Biochemist: The target is a fibronectin type III domain-containing protein from Sphingobacterium.

Target sequence: MRLSDTNQSGQARLNFVKQPRVRVYEYCYRRVGTPEEPWSDRITTTSSRNNIIAPLEPGHYYEVRVRAVNSKGAGDWSNTARLLVR

Starting nanobody, numbered sequentially: EVQLVESGGGLVRAGGSLRLSCAASLRTSSLDRFLFGWFRQDPGKEREFVAAIFWSSGSSSYPDSVKGRFTISKDNARNAVYLQMNNLKPEDTAVYYCAVKTGYGLNPKGFKYWGQGTQVTVSS

Here is the predicted structure of the unmutated complex.
């Protein structure tokens, strides 16, 4: 899973590797901070590539986590990926 | 506490343009930590995200349904946020609301302060 810049300020791009036979994923993001910020509402996607997260505050780190969703429910959250948003 | 007042709605023919305004009034603090959003709603339906802007940075976002046609902007001197709506379609007909929150995220339920709404009607 990778969080990277786009060509626009205040954006991040999320890419991840699909699990076999899983089509639906959820992700959420938060600003990295102390005290710990709450996660955003979950965002549902069927794409593992080019999920754009915007608007974000330039000059702050953001982190994202992803989970698979199937007929039995949601799996565990991934480890986080982090980006300094420009 | 923030009070929001929308204006600029009305009736326009398809292909036309409108500019909505959202004037913010503050009691105690600056707008620097606020995320402003425009949402729209048809009767009996949930509010739909239309545009958002962070006050401090001007960082903004749009759903695909309006991208390229709508532009959100701000005016620091007037404590106002605007929505320029171009190439309007009948499907854009709705009550448009201005809302704010501190922090991030575009779920309408996370927005604490809402304006009264302004009607936009696009005729064919």
């Amino acid at each position: 899973m990778r969080l990277s810049d786009t060509n626009q300020s205040g954006q991040a791009r999320l890419n991840f590797v699909k699990q076999p036979r899983v089509r639906v994923y959820e992700y959420c993001y938060r600003r990295v901070g102390t005290p710990e910020e709450p996660w955003s509402d979950r965002i549902t996607t069927t794409s593992s590539r080019n999920n754009i997260i915007a608007p974000l505050e330039p000059g702050h780190y953001y982190e994202v986590r992803v989970r698979a969703v199937n007929s039995k429910g949601a799996g565990d959250w991934s480890n986080t990926a982090r980006l300094l948003v420009r | 506490e923030v009070q929001l007042v929308e204006s600029g709605g009305g009736l326009v023919r398809a292909g036309g343009s409108l500019r909505l305004s959202c004037a913010a009034s503050l009691r105690t603090s600056s707008l620097d930590r606020f995320l402003f959003g425009w949402f729209r709603q048809d009767p009996g339906k949930e509010r739909e995200f239309v545009a958002a802007i962070f006050w401090s940075s001007g960082s903004s976002s749009y759903p695909d349904s309006v991208k390229g046609r709508f532009t959100i902007s701000k005016d620091n001197a007037r404590n106002a946020v605007y929505l320029q709506m171009n190439n309007l379609k009948p499907e854009d007909t709705a009550v448009y609301y201005c809302a704010v929150k501190t922090g991030y995220g575009l779920n309408p339920k996370g927005f604490k302060y809402w304006g009264q709404g302004t009607q936009v009607t696009v005729s064919s």

Structural biologist: All structures and outcomes here are computed predictions, with no binding measurements behind them.

Biochemist: The first candidate is N107Q. In the binder's CDR3, N107 hydrogen-bonds to and rests against target D41. Does the mutation improve binding?

Structural biologist: No, it's predicted to be roughly neutral, so the starting design remains the incumbent. The candidate has no reliable pose from which to read glutamine's contacts.

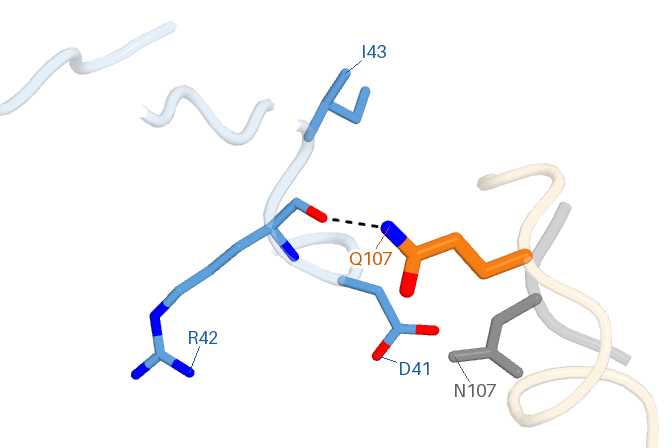
N107Q, with the old side chain gray, the new one orange, and target D41, R42 and I43 blue. These views use one predicted model apiece and draw its polar contacts as dashes; the discussion ignores those that don't recur across predictions.

Biochemist: In CDR2, S61 lies against target A54 and P55 and hydrogen-bonds to the A54 backbone. Does S61F tend to improve or spoil binding?

Structural biologist: It tends to spoil predicted binding. The pose is uncertain, but a phenyl ring may be too bulky beside this loop.

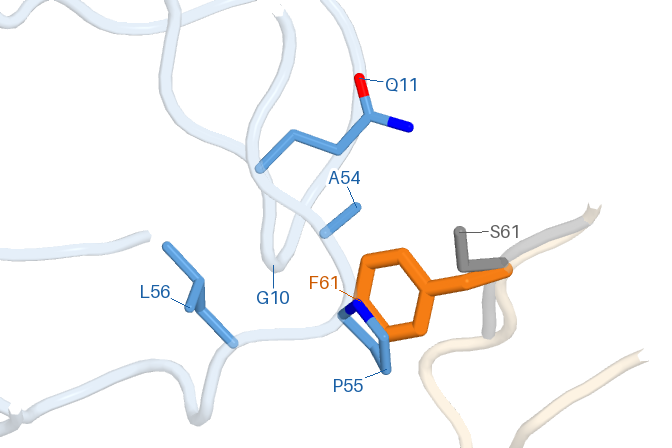
S61F overlaid on the incumbent's pose, near target A54, P55 and L56.

Biochemist: L35 in CDR1 only grazes target P55. What is the expected effect of L35Y?

Structural biologist: It's expected to diminish binding. With so little original contact and no dependable new pose, the cause is unclear.

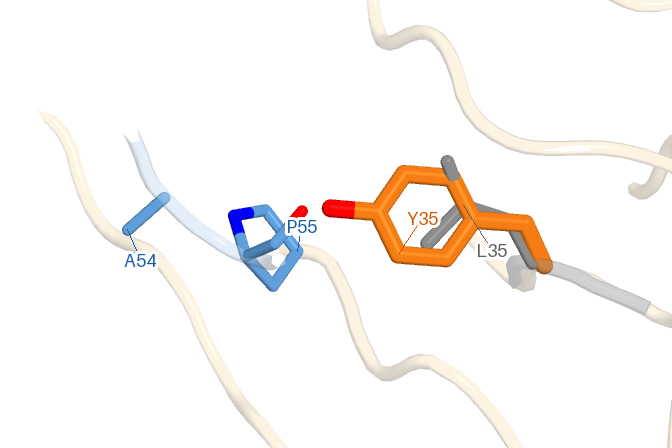
L35Y overlaid on the incumbent's pose, near target A54 and P55.

Biochemist: Y104 in CDR3 contacts target Y29, R30, R31, E37 and Y62, and hydrogen-bonds to the backbones of R31 and P38. Does Y104E leave binding intact?

Structural biologist: No, it impairs modelled binding, and the placement becomes doubtful. Glutamate may pay a price for bringing negative charge near target E37.

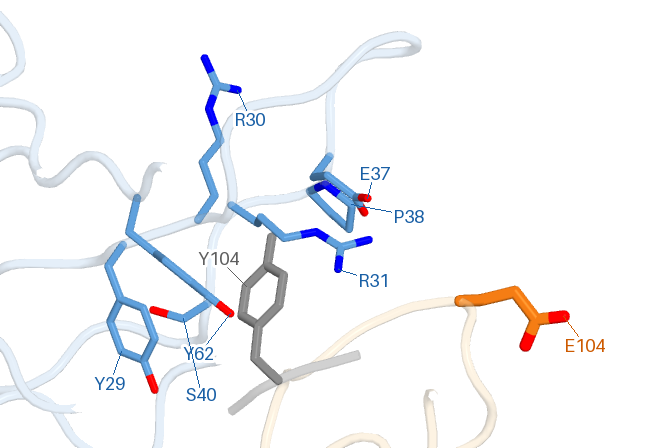
Y104E overlaid on the incumbent's pose, near target Y29, R31, E37 and Y62.

Biochemist: S57 in CDR2 sits against target P58. Does S57R improve binding, or is it a liability?

Structural biologist: It's a predicted liability. No clear pose emerges, though long, charged arginine plausibly fits poorly against the proline.

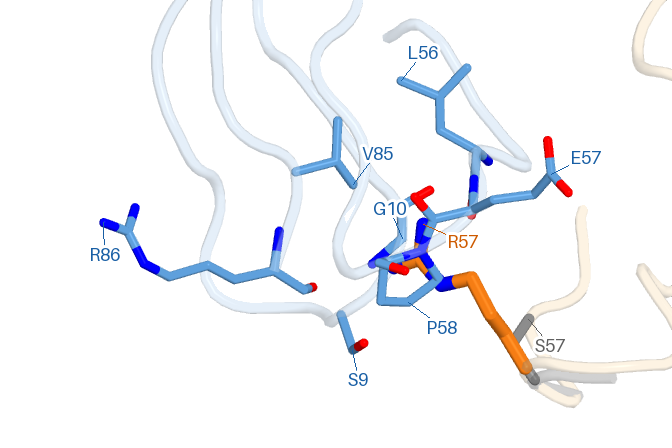
S57R overlaid on the incumbent's pose, near target E57 and P58.

Biochemist: S59 in CDR2 hydrogen-bonds to the target backbone at G10 and L56. Does S59W improve binding?

Structural biologist: No, it makes predicted binding worse. The geometry is unresolved, but tryptophan probably cannot replace a small hydroxyl so close to the backbone.

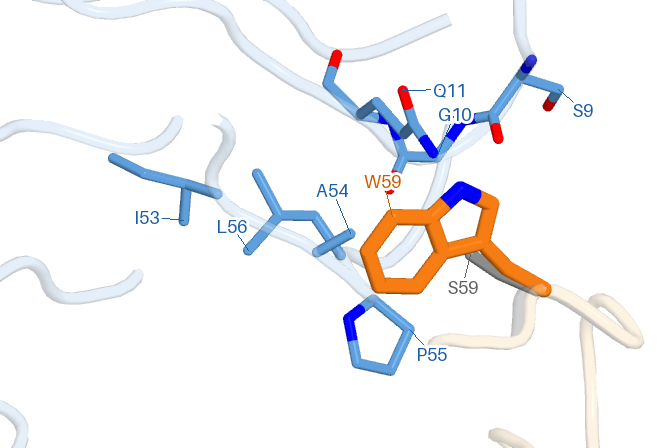
S59W overlaid on the incumbent's pose, near target G10 and L56.

Biochemist: Next along CDR2, S60 just brushes target P55. Does S60A tend to help or spoil binding?

Structural biologist: It tends to spoil it in the prediction, leaving no trustworthy pose. That faint contact doesn't explain the loss.

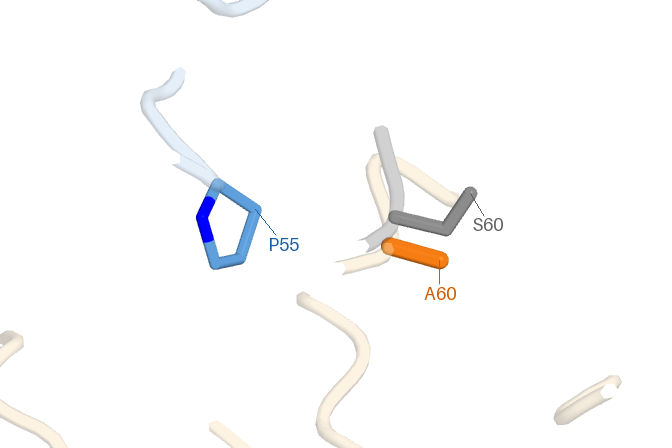
S60A beside target P55.

Biochemist: R33 in CDR1 forms a salt bridge with target E57 but sits near the like-charged target R31. What should I expect from R33V?

Structural biologist: Expect diminished binding. The pose is unreliable, but losing the salt bridge may outweigh any relief from repulsion.

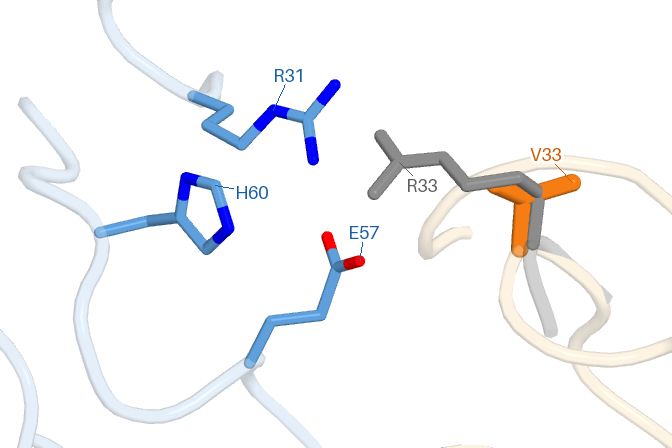
R33V overlaid on the incumbent's pose, near target R31 and E57.

Biochemist: Back to binder S61, against target A54 and P55. Does S61R leave binding intact?

Structural biologist: No, it's predicted to impair binding. Arginine can't be placed with confidence and, like phenylalanine, may be too large here.

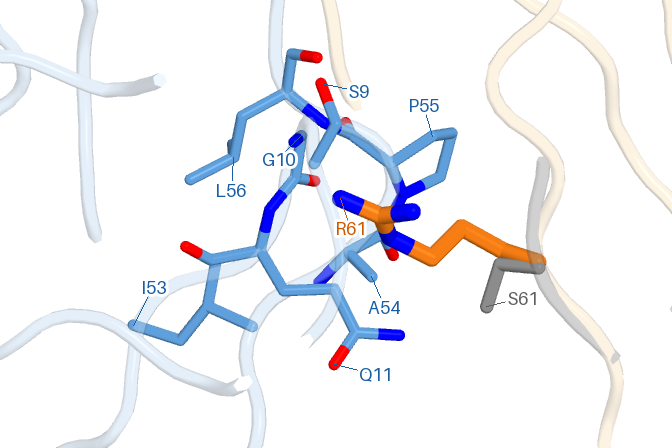
S61R overlaid on the incumbent's pose, near target Q11, A54 and P55.

Biochemist: Y104S removes the binder's ring from the patch around target Y29, R31 and Y62. Is that an improvement or a liability?

Structural biologist: It improves predicted binding, and this candidate becomes the incumbent. Serine touches only target Y29, and the pose shifts. The binder's R33 backbone now hydrogen-bonds to target R31, and binder S57 bonds to target E57 through both backbone and side chain. Binder S59 loses its bond to target L56, and binder S61 its packing against target A54. The smaller residue may let the loops settle better.

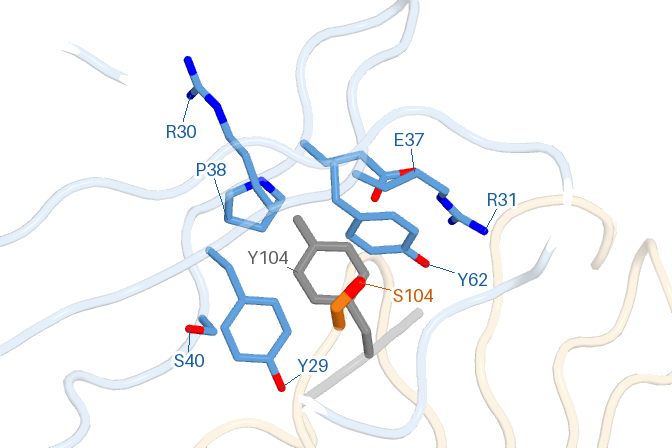
Y104S among target Y29, R30, R31, E37 and Y62.

Biochemist: With Y104S carried forward, binder S61 rests against target P55. Does S61E improve binding?

Structural biologist: No, it makes computed binding far worse, with no convincing pose. Glutamate's length, perhaps together with its charge, may be the trouble.

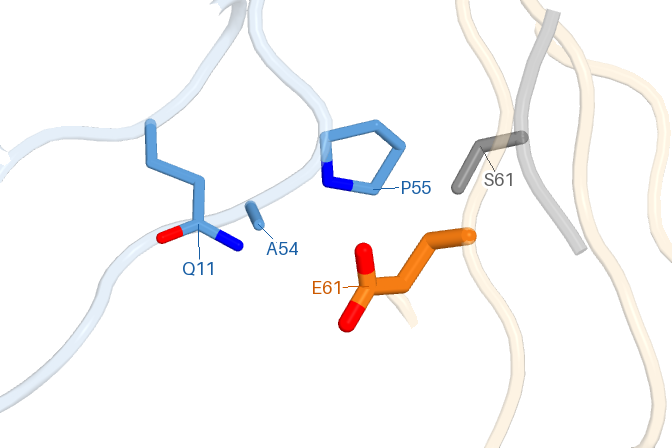
S61E near target Q11, A54 and P55.

Biochemist: Binder N107 still touches and hydrogen-bonds to target D41. Alongside Y104S, does N107Q tend to improve or spoil binding?

Structural biologist: It improves predicted binding greatly and joins the incumbent. Glutamine stays against target D41 and hydrogen-bonds to the R42 backbone, probably thanks to its extra methylene. Binder A52 gains contact with target P55, while binder S59 and S61 recover the contacts lost with Y104S, and binder R33 and S57 give up their new hydrogen bonds. The same mutation is neutral in the starting design, so its benefit appears to depend on S104.

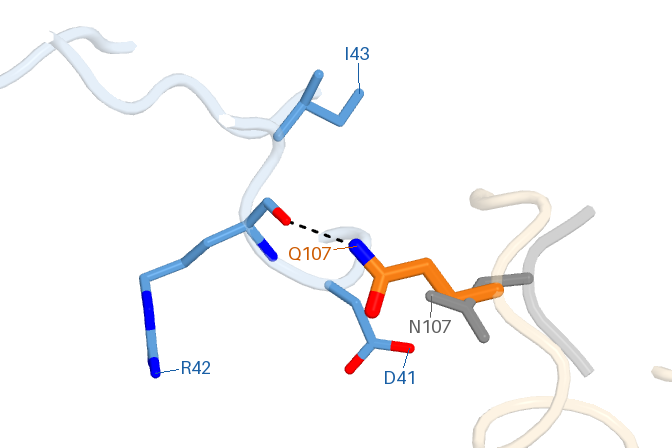
N107Q near target D41, R42 and I43.

Biochemist: In this double mutant, binder S61 touches target A54 and P55 again. What is the expected effect of S61D?

Structural biologist: It's expected to enhance binding, so the incumbent now includes it. Aspartate touches the same residues, leaving the gain unexplained by contacts. Its shortness may let it fit where glutamate doesn't, although those candidates have different backgrounds.

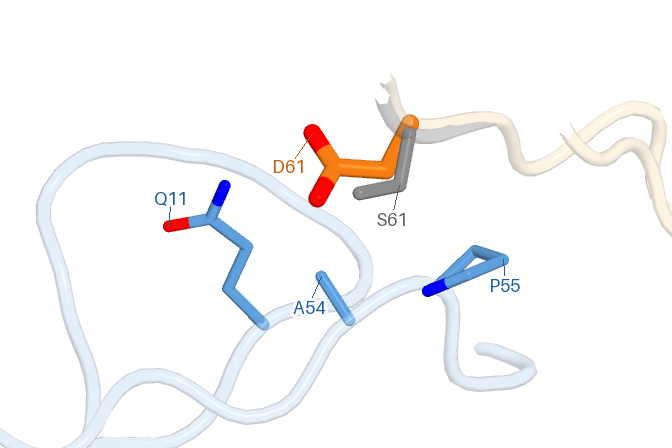
S61D near target Q11, A54 and P55.

Biochemist: Binder Q107 lies against target D41 and bonds to the R42 backbone. Does Q107F leave binding intact?

Structural biologist: No, it severely impairs modelled binding. The pose is uncertain, but phenylalanine's side chain cannot make that hydrogen bond and probably suits this polar loop poorly.

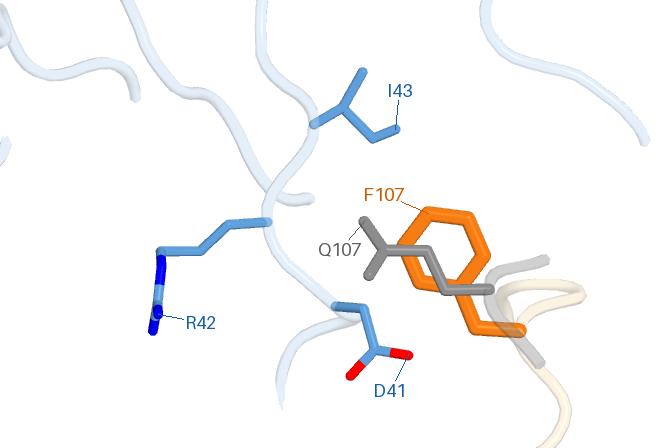
Q107F near target D41, R42 and I43.

Biochemist: Binder S104 touches only target Y29. Does the reversion S104Y improve binding, or is it a liability?

Structural biologist: It's a large predicted liability. Tyrosine regains its original contacts, but the binder loses a backbone hydrogen bond from G105 to target Y29 and K109's contact with target D41. The ring may keep the rest of CDR3 from seating well.

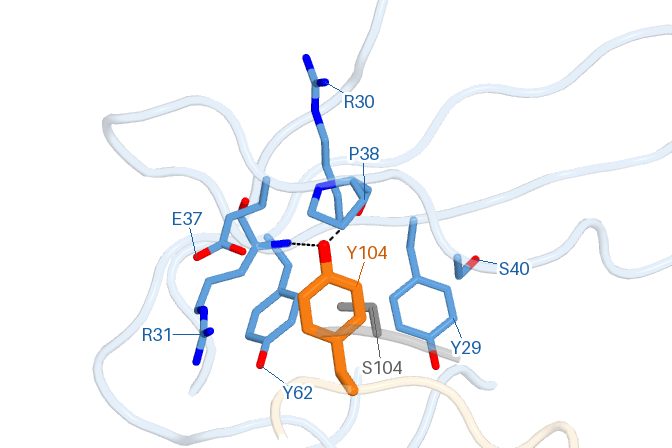
S104Y among target Y29, R30, R31, E37 and Y62.

Biochemist: Q107I replaces the binder's glutamine at target D41 and R42 with a branched hydrocarbon. Does it improve binding?

Structural biologist: No, predicted binding is far worse, and the placement is unclear. As with phenylalanine, losing the polar amide is a likely cause.

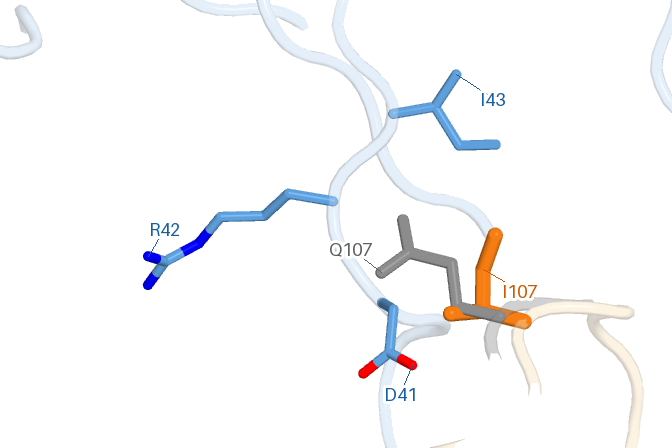
Q107I near target D41, R42 and I43.

Biochemist: L106 in CDR3 leans on target P55. Does L106V tend to improve or spoil binding?

Structural biologist: It seems to do neither in the prediction, so the incumbent stays. Valine only skims target Y29, A54 and P55. The binder's backbone loses the hydrogen bond from G105 to target Y29 but gains one from G110 to target D41, which may compensate.

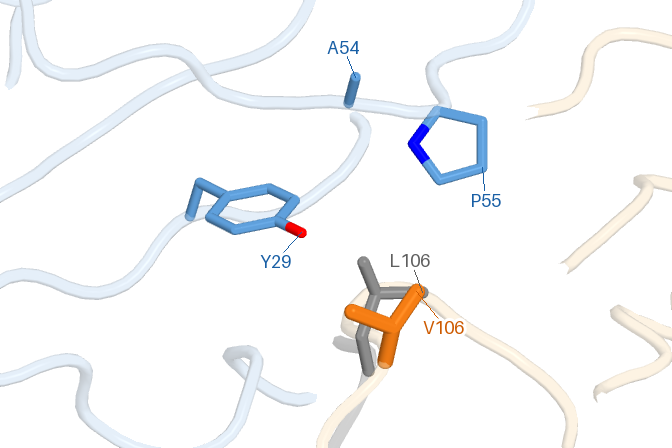
L106V near target Y29, A54 and P55.

Biochemist: Which design is best overall?

Structural biologist: The one carrying S61D, Y104S and N107Q. It's predicted to bind far better than the start, with a confidently modelled interface.

Its sequence: EVQLVESGGGLVRAGGSLRLSCAASLRTSSLDRFLFGWFRQDPGKEREFVAAIFWSSGSSDYPDSVKGRFTISKDNARNAVYLQMNNLKPEDTAVYYCAVKTGSGLQPKGFKYWGQGTQVTVSS

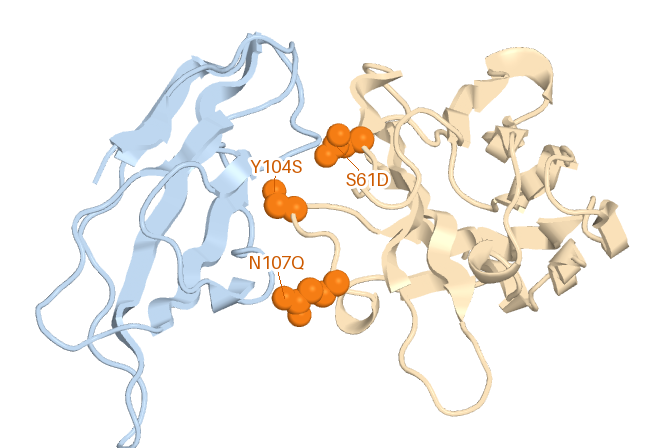
The final complex, with the target pale blue, the binder pale orange, and the side chains changed by S61D, Y104S and N107Q as orange spheres.

Biochemist: What does this target want from a binder?

Structural biologist: The predictions favor a close fit around the target's A54 to E57 loop. Binder A52, F54 and L106 supply nonpolar surface against target P55, with valine tolerated at 106. Small polar residues suit the neighboring binder positions: serine at 59 to bond with the target's L56 backbone, and aspartate at 61.

In CDR3, they favor small serine at 104, with the G105 backbone bonding to target Y29. Paired with that serine, glutamine at 107 reaches the target's R42 backbone and joins binder K109 against target D41.

They disfavor long or bulky side chains at binder positions 57, 59 and 61, hydrophobic ones at 107, and glutamate or tyrosine at 104, despite tyrosine's broader contacts. Binder R33, L35 and S60 seem best kept, though each is judged on a single mutation.